Client: The target is dTDP-4-dehydrorhamnose 3,5-epimerase: MKFKTTEIKGLILVEPSVFEDERGHFMEFYNSRTFQANGIDVEFVQDNLSHSKKGVIRGLHFQEQPFEQGKLVRVAHGSALDVVLDLRKDSPTFGQTYSLILSAENNFMLWIPAGFAHGFEALSDDVVFIYKVTKYYNQSSEKGIRYNDPELNIKWQTKEPIVSKKDSVLPTLKEYLSRNEIKIK

The starting minibinder is: QSPIERLLRALRRAIASGAPSPRIRELINQLVIMAHRAGDFKLLIALIVLRNRRQQAEEDEEARRRRQ

Modelled complex:
Amino acid sequence: MKFKTTEIKGLILVEPSVFEDERGHFMEFYNSRTFQANGIDVEFVQDNLSHSKKGVIRGLHFQEQPFEQGKLVRVAHGSALDVVLDLRKDSPTFGQTYSLILSAENNFMLWIPAGFAHGFEALSDDVVFIYKVTKYYNQSSEKGIRYNDPELNIKWQTKEPIVSKKDSVLPTLKEYLSRNEIKIK
Amino acid sequence: QSPIERLLRALRRAIASGAPSPRIRELINQLVIMAHRAGDFKLLIALIVLRNRRQQAEEDEEARRRRQ
Repeated sequence: MKFKTTEIKGLILVEPSVFEDERGHFMEFYNSRTFQANGIDVEFVQDNLSHSKKGVIRGLHFQEQPFEQGKLVRVAHGSALDVVLDLRKDSPTFGQTYSLILSAENNFMLWIPAGFAHGFEALSDDVVFIYKVTKYYNQSSEKGIRYNDPELNIKWQTKEPIVSKKDSVLPTLKEYLSRNEIKIK
Repeated sequence: QSPIERLLRALRRAIASGAPSPRIRELINQLVIMAHRAGDFKLLIALIVLRNRRQQAEEDEEARRRRQ
């Protein structure tokens, strides 16, 4: 299992070791000792699964302090464009996005520290997206940034995105920061 | 002159002189931290947009070179 740094500090690409034979393949996609040895020393408390049809975009979602979530994300079936947005306080890469293709073919995973917004686009007819989180779902802390924020310029592949009503009315980053200016007192 | 104003001037000079992209990115990232701490969200958004536009330009230049 390989852990690779990205240009965003703390955001880690994880490549599992895949063992193949004529029946199929086997891999460990999470091992707490291996992750801890590579600087990811967390407790995952909830696992989630979603199924999405091609062209669905979910996100960009996060929970605010004190319920911020670290996430280990992967695609068990199909292919997705995974996108994160750095919202960490005092980050030199605040407002920077990172994207990669997660698929059942490449088996890539992404470790996303607390303080990121997260979303994805389903690139194949069916996508089974699986992730582990370090904090339980908390409705009152749940927030998001609009997937099509013109100033973030995220390169979604679909020209006709399928987005929930809730996600379509999320604030832009600029709008989100303006609302929090009042709260920072 | 404030530290933010000094760094903004340095950034403008670096862009005008064609400094290497890693140097310009470093200046932008320092300014992002300072603007965020100061609560100057208008400046913060402008810096994020500038960083994104420069990254897109670098990617476009790389793609053009590969096609040649």

Consultant: None of these binders has been made or tested, so every structure and outcome is a prediction.

Client: Trial 1 makes the binder mutations L44I and N52G. What happens?

Consultant: The modelled interaction gets much weaker, so the starting design remains the baseline. Both positions lie in helix 3. Isoleucine still rests against target F94, but glycine loses N52's hydrogen bond to the backbone of target E151. Glycine may also loosen the helix, though neither mutation can be blamed alone.

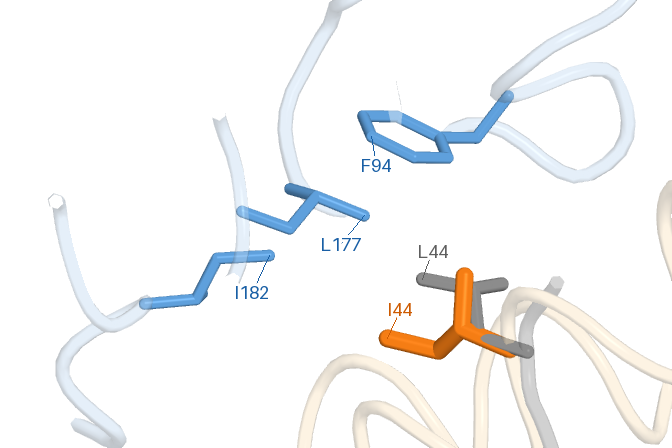
L44I is shown with target F94, L177 and I182, with the old side chain gray, the new one orange and target residues blue. Each close-up shows one of several predicted models, with close polar atoms joined by dashes; a bond that most other predictions lack is treated as absent in the text.

Client: What about I45W and R51T in trial 2?

Consultant: This pair scores below the baseline. On helix 3, tryptophan keeps I45's contacts with target L173 and K174 and adds E151. Threonine only grazes target Q96, whereas R51 hydrogen-bonds to the target backbone at P92 and F94. Losing arginine's reach is a plausible cause.

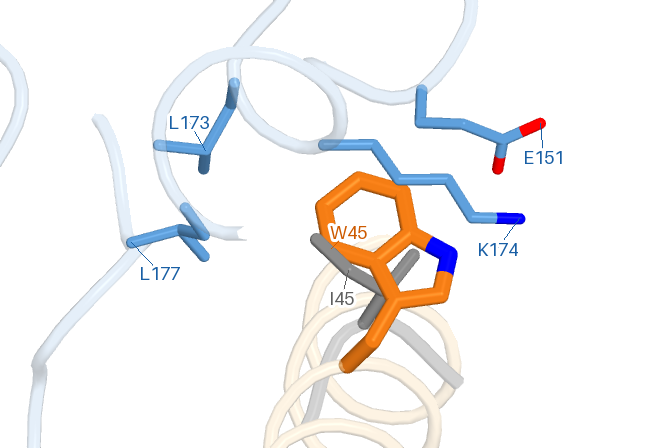
I45W is shown with target E151, L173, K174 and L177.

Client: Trial 3 combines N29Y, I33Q and F41Q.

Consultant: That is a far poorer predicted binder. On helix 2, Y29 touches target T93 as well as P92. Q33 and, on helix 3, Q41 gain hydrogen bonds to the target backbone at D90 and L177, but packing against target S91, E181 and L173 disappears. The polar bonds may not repay the loss of two hydrophobic side chains.

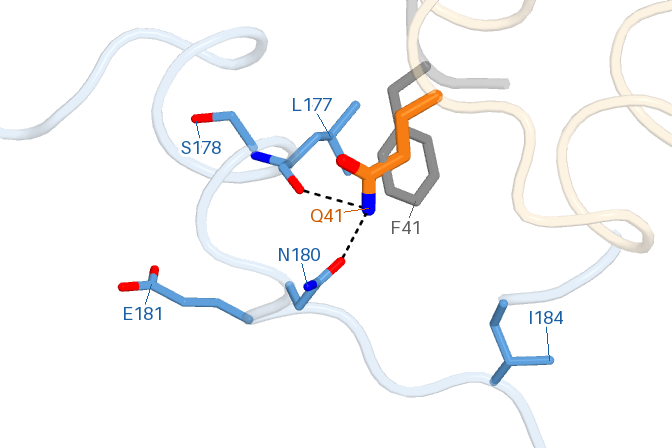
F41Q is shown with target L177, S178, N180, E181 and I184.

Client: How does trial 4 fare, with N29Q, H36N and F41Y?

Consultant: It is predicted to bind better and becomes the baseline. On helix 2, H36's packing against target F94 gives way to a hydrogen bond from N36 to the backbone of target K89. Q29 stays on target P92, and Y41 keeps an aromatic ring against target L177 and E181. The new bond may help, as may one between binder Q56 and target K155, but the contributions cannot be separated.

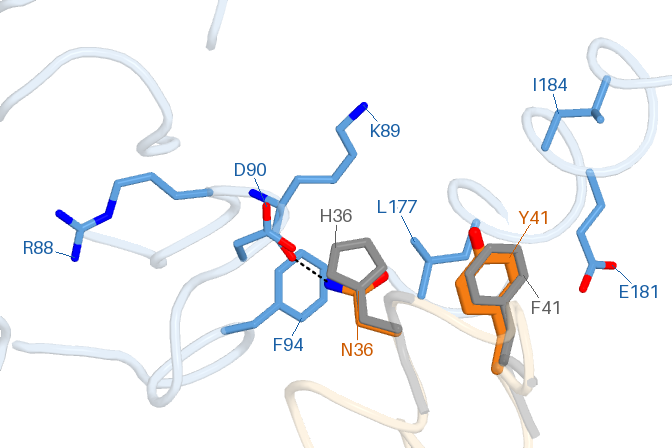
F41Y and H36N are shown with target residues including K89, F94, L177 and E181.

Client: Trial 5 introduces R37A and R51G.

Consultant: Together they are predicted to be very harmful. Alanine removes helix 2's salt bridge to target D90, and glycine gives up R51's backbone hydrogen bond to target F94 and its packing on Q96. Binder N52 and Q56 lose hydrogen bonds too. Such small residues probably cannot span the gaps that the arginines bridge.

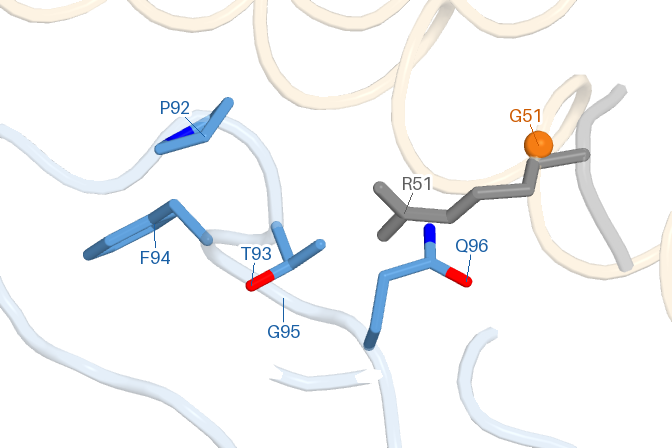
R51G is shown with target P92, T93, F94, G95 and Q96.

Client: And Q29N with K42D, in trial 6?

Consultant: The modelled interaction gets stronger, and both mutations enter the baseline. Binder position 29 returns to asparagine, still against target P92. On helix 3, K42 has no lasting contact, while D42 forms a salt bridge with target K174. Presenting a negative charge to that lysine is a likely benefit, although it is not tried alone.

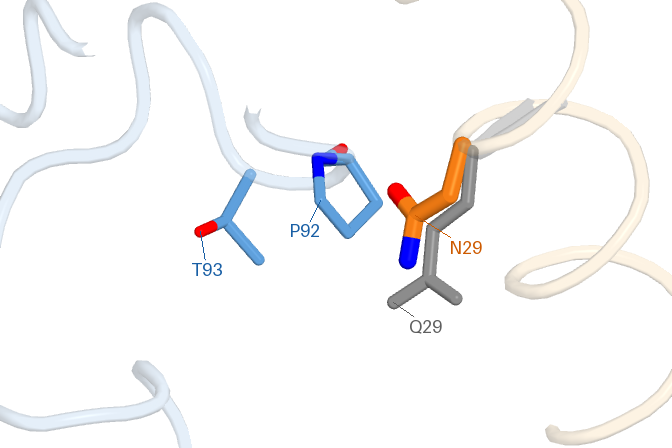
Q29N is shown with target P92 and T93.

Client: Trial 7 brings N29Q, N36R and Y41M.

Consultant: It scores far below the baseline. Q29 still touches target P92, and R36 keeps the backbone bond to target K89. Methionine lies against target K174 and L177, where tyrosine covers L177 and S178. Elsewhere, binder R37 loses its salt bridge to target D90, and binder V32 and I33 lose some packing. The long new arginine may disturb helix 2, and the missing ring may add to the cost.

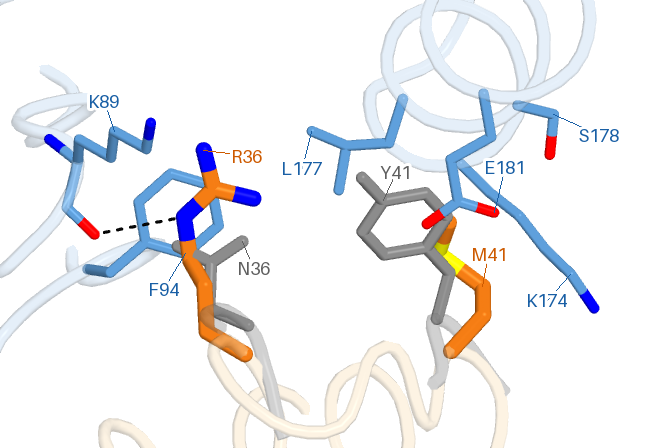
Y41M and N36R are shown with target residues including K89, F94, K174 and L177.

Client: What do I33V and Q55K do in trial 8?

Consultant: They are predicted to be helpful, and this design becomes the baseline. The smaller valine gives up target S91 but stays on P92. On helix 3, Q55 only brushes target E7 and Q96, whereas lysine forms a salt bridge with E7. That charge pairing could explain the gain, though valine may contribute.

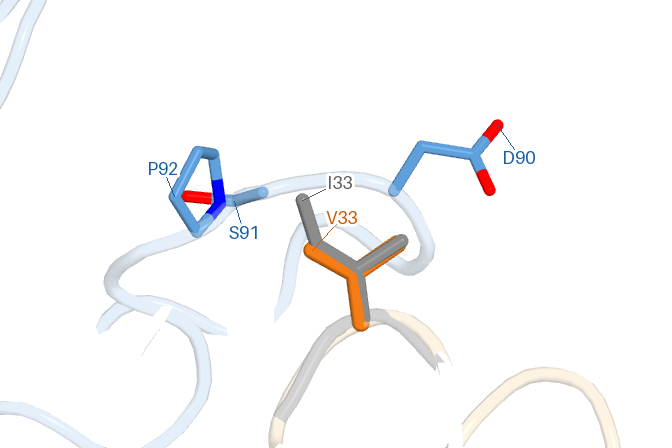
I33V is shown with target D90, S91 and P92.

Client: Trial 9 changes helix 3 with Q56E, E58D and E62Q.

Consultant: Predicted binding is about the same, so the baseline stays. Q56 skims target K155, and glutamate only skims N153 and K155. Binder positions 58 and 62 have no stable target partner before or after, which fits the result.

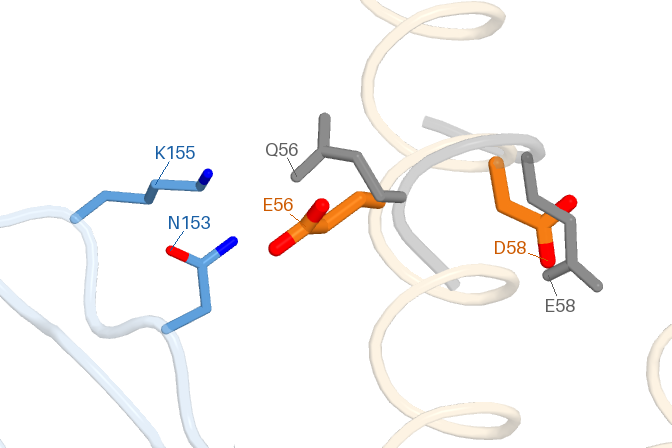
Q56E and E58D are shown with target N153 and K155.

Client: What comes of N29Y, V33A and D42N in trial 10?

Consultant: The design is predicted to bind much worse. In the baseline, N29 and V33 sit against target P92, and D42 pairs with target K174. The variant cannot be placed reliably on the target, so its contacts offer no explanation. Chemically, alanine has less surface for packing and asparagine lacks the charge for a salt bridge, either of which might matter.

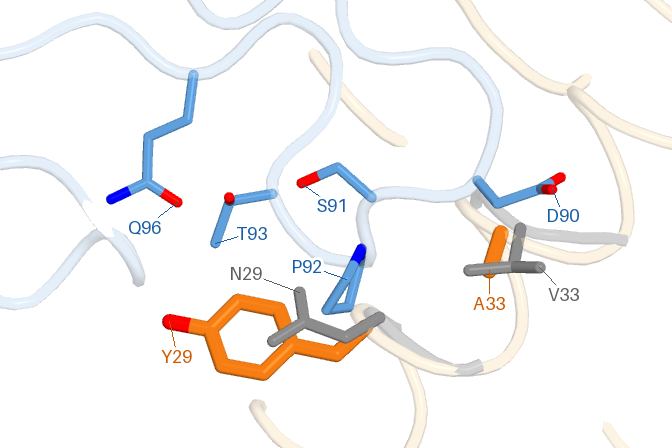
N29Y and V33A are shown with target D90, S91, P92, T93 and Q96.

Client: Trial 11 has S2T, A16R and L27I.

Consultant: These are predicted to be harmless, but bring no clear gain and are not kept. They sit in the opening loop, helix 1 and helix 2 respectively, and neither the old nor the new residues engage the target consistently.

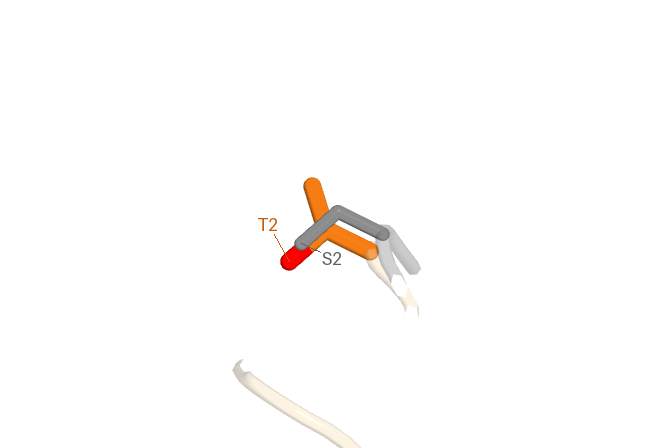
S2T is shown, with no target residue near enough to draw.

Client: How about E26A, L27I and R54V in trial 12?

Consultant: The design scores about level with the baseline, which stands. Helices 2 and 3 carry the interface, but these particular positions on them hold no contact in either version. That is probably why removing their charges matters so little.

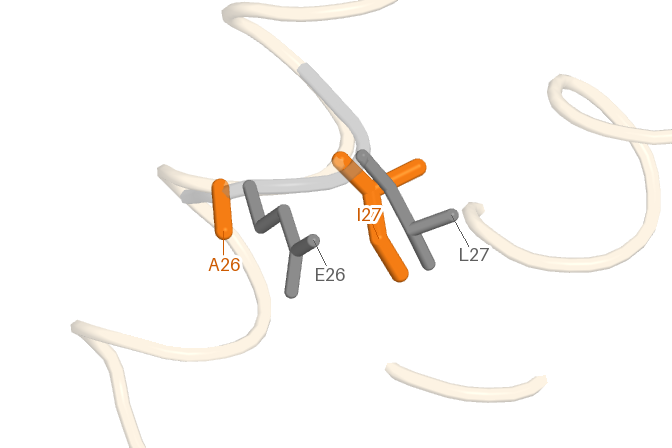
E26A and L27I are shown, with no target residue within drawing range.

Client: Trial 13 pairs R9V with Q56E.

Consultant: The modelled interaction is essentially unchanged, and neither mutation is carried forward. Binder position 9, in helix 1, stays out of the interface. E56 turns a glancing contact with target K155 into a salt bridge, yet no benefit follows. An exposed charge pair may gain little over the same charges surrounded by water.

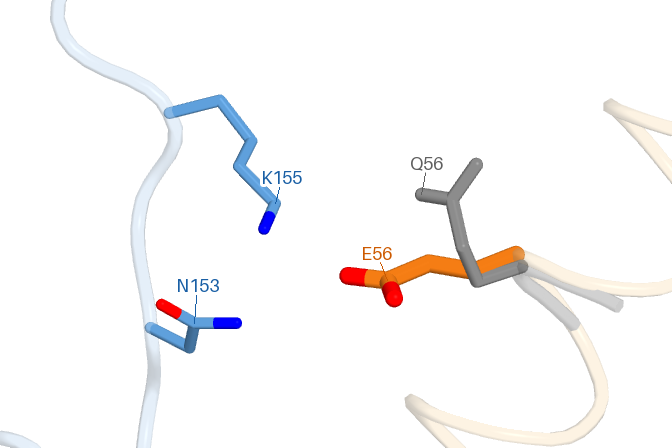
Q56E is shown with target N153 and K155.

Client: And trial 14, with Q56E, A57E and E58D?

Consultant: It is neither a better nor a poorer predicted binder, so the baseline holds. E56 again pairs with target K155, while its two helix 3 neighbours find no partner before or after. A new salt bridge evidently does not guarantee a gain.

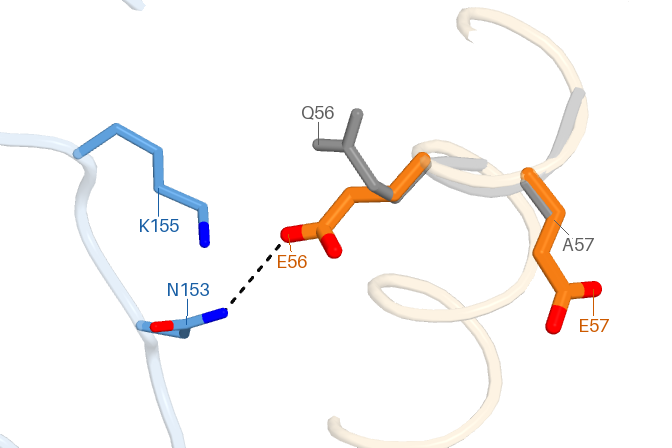
Q56E and A57E are shown with target N153 and K155.

Client: Trial 15 makes Y41F, D42I and Q56H.

Consultant: The modelled interaction gets weaker. Phenylalanine stays on target L177 and touches E181 in place of S178, while isoleucine loses the salt bridge to target K174. H56 settles against target N153 and K155, and binder K55 gains a hydrogen bond to the backbone of target T97. These additions apparently fail to offset the missing charge, the missing tyrosine hydroxyl, or both.

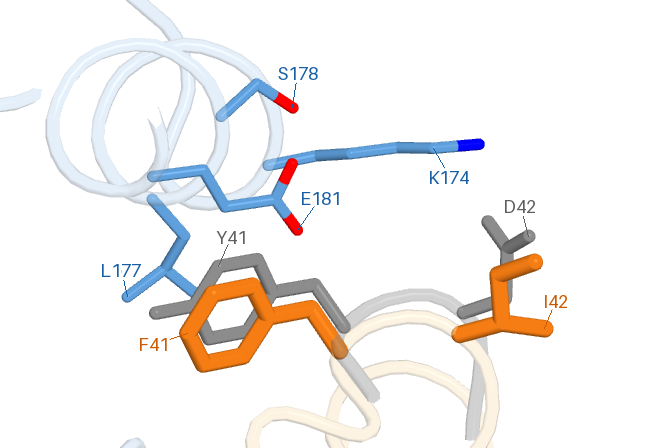
Y41F and D42I are shown with target K174, L177, S178 and E181.

Client: What happens with S2T and Q56E in trial 16?

Consultant: Predicted binding hardly moves, and the baseline is retained. Binder position 2 still has no regular contact, and E56 only lightly touches target N153 and K155, much as glutamine touches K155.

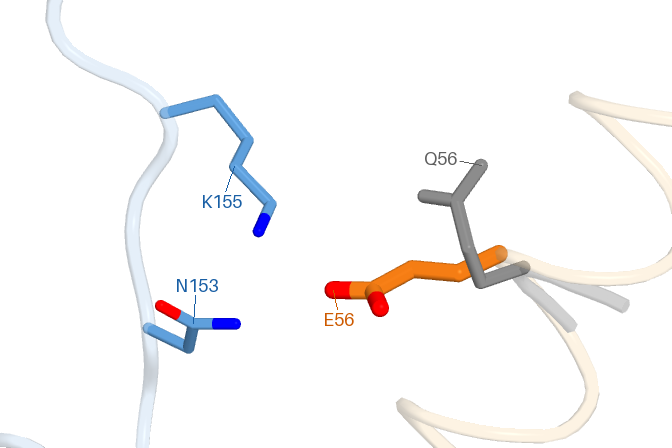
Q56E is shown beside target N153 and K155.

Client: Which design is best overall?

Consultant: The one from trial 8, a far better predicted binder than the start, with a confidently modelled interface. It carries I33V, H36N, F41Y, K42D and Q55K: QSPIERLLRALRRAIASGAPSPRIRELINQLVVMANRAGDYDLLIALIVLRNRRKQAEEDEEARRRRQ

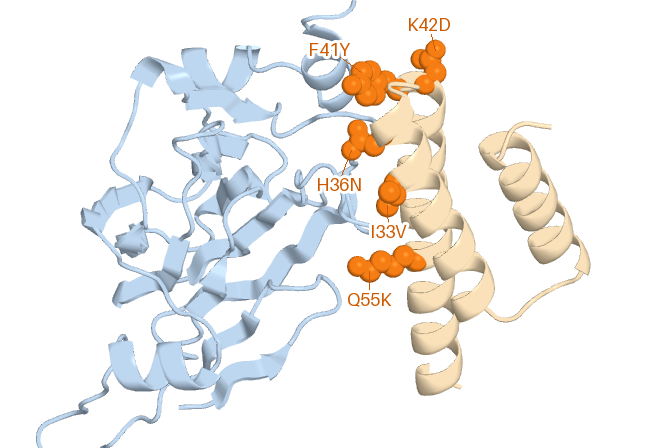
The final complex shows the target in pale blue, the binder in pale orange and side chains that differ from the start as orange spheres.

Client: So what does this target want from a binder?

Consultant: The predictions favor hydrophobic packing bordered by polar contacts, though every trial combines mutations, so individual preferences are inferred. Binder V32, L44 and I48 gather around target F94, while compact N29 and V33 meet target P92. Binder I45 lies against target L173 and K174, and an aromatic residue at binder position 41, tyrosine in the best design, covers target L177.

Around that core, they favor binder N36 and R51 for hydrogen bonds to the backbone of the target loop at K89, P92 and F94. They also favor complementary charges: binder R37 for target D90, binder D42 for target K174 and binder K55 for target E7. Glutamate at binder position 56 and the mutations tried away from the interface make little predicted difference.

The predictions disfavor combinations that shorten binder R37 or R51, remove the ring at 41, neutralize D42, put tyrosine at 29 or arginine at 36, or introduce glycine at 51 or 52 in helix 3.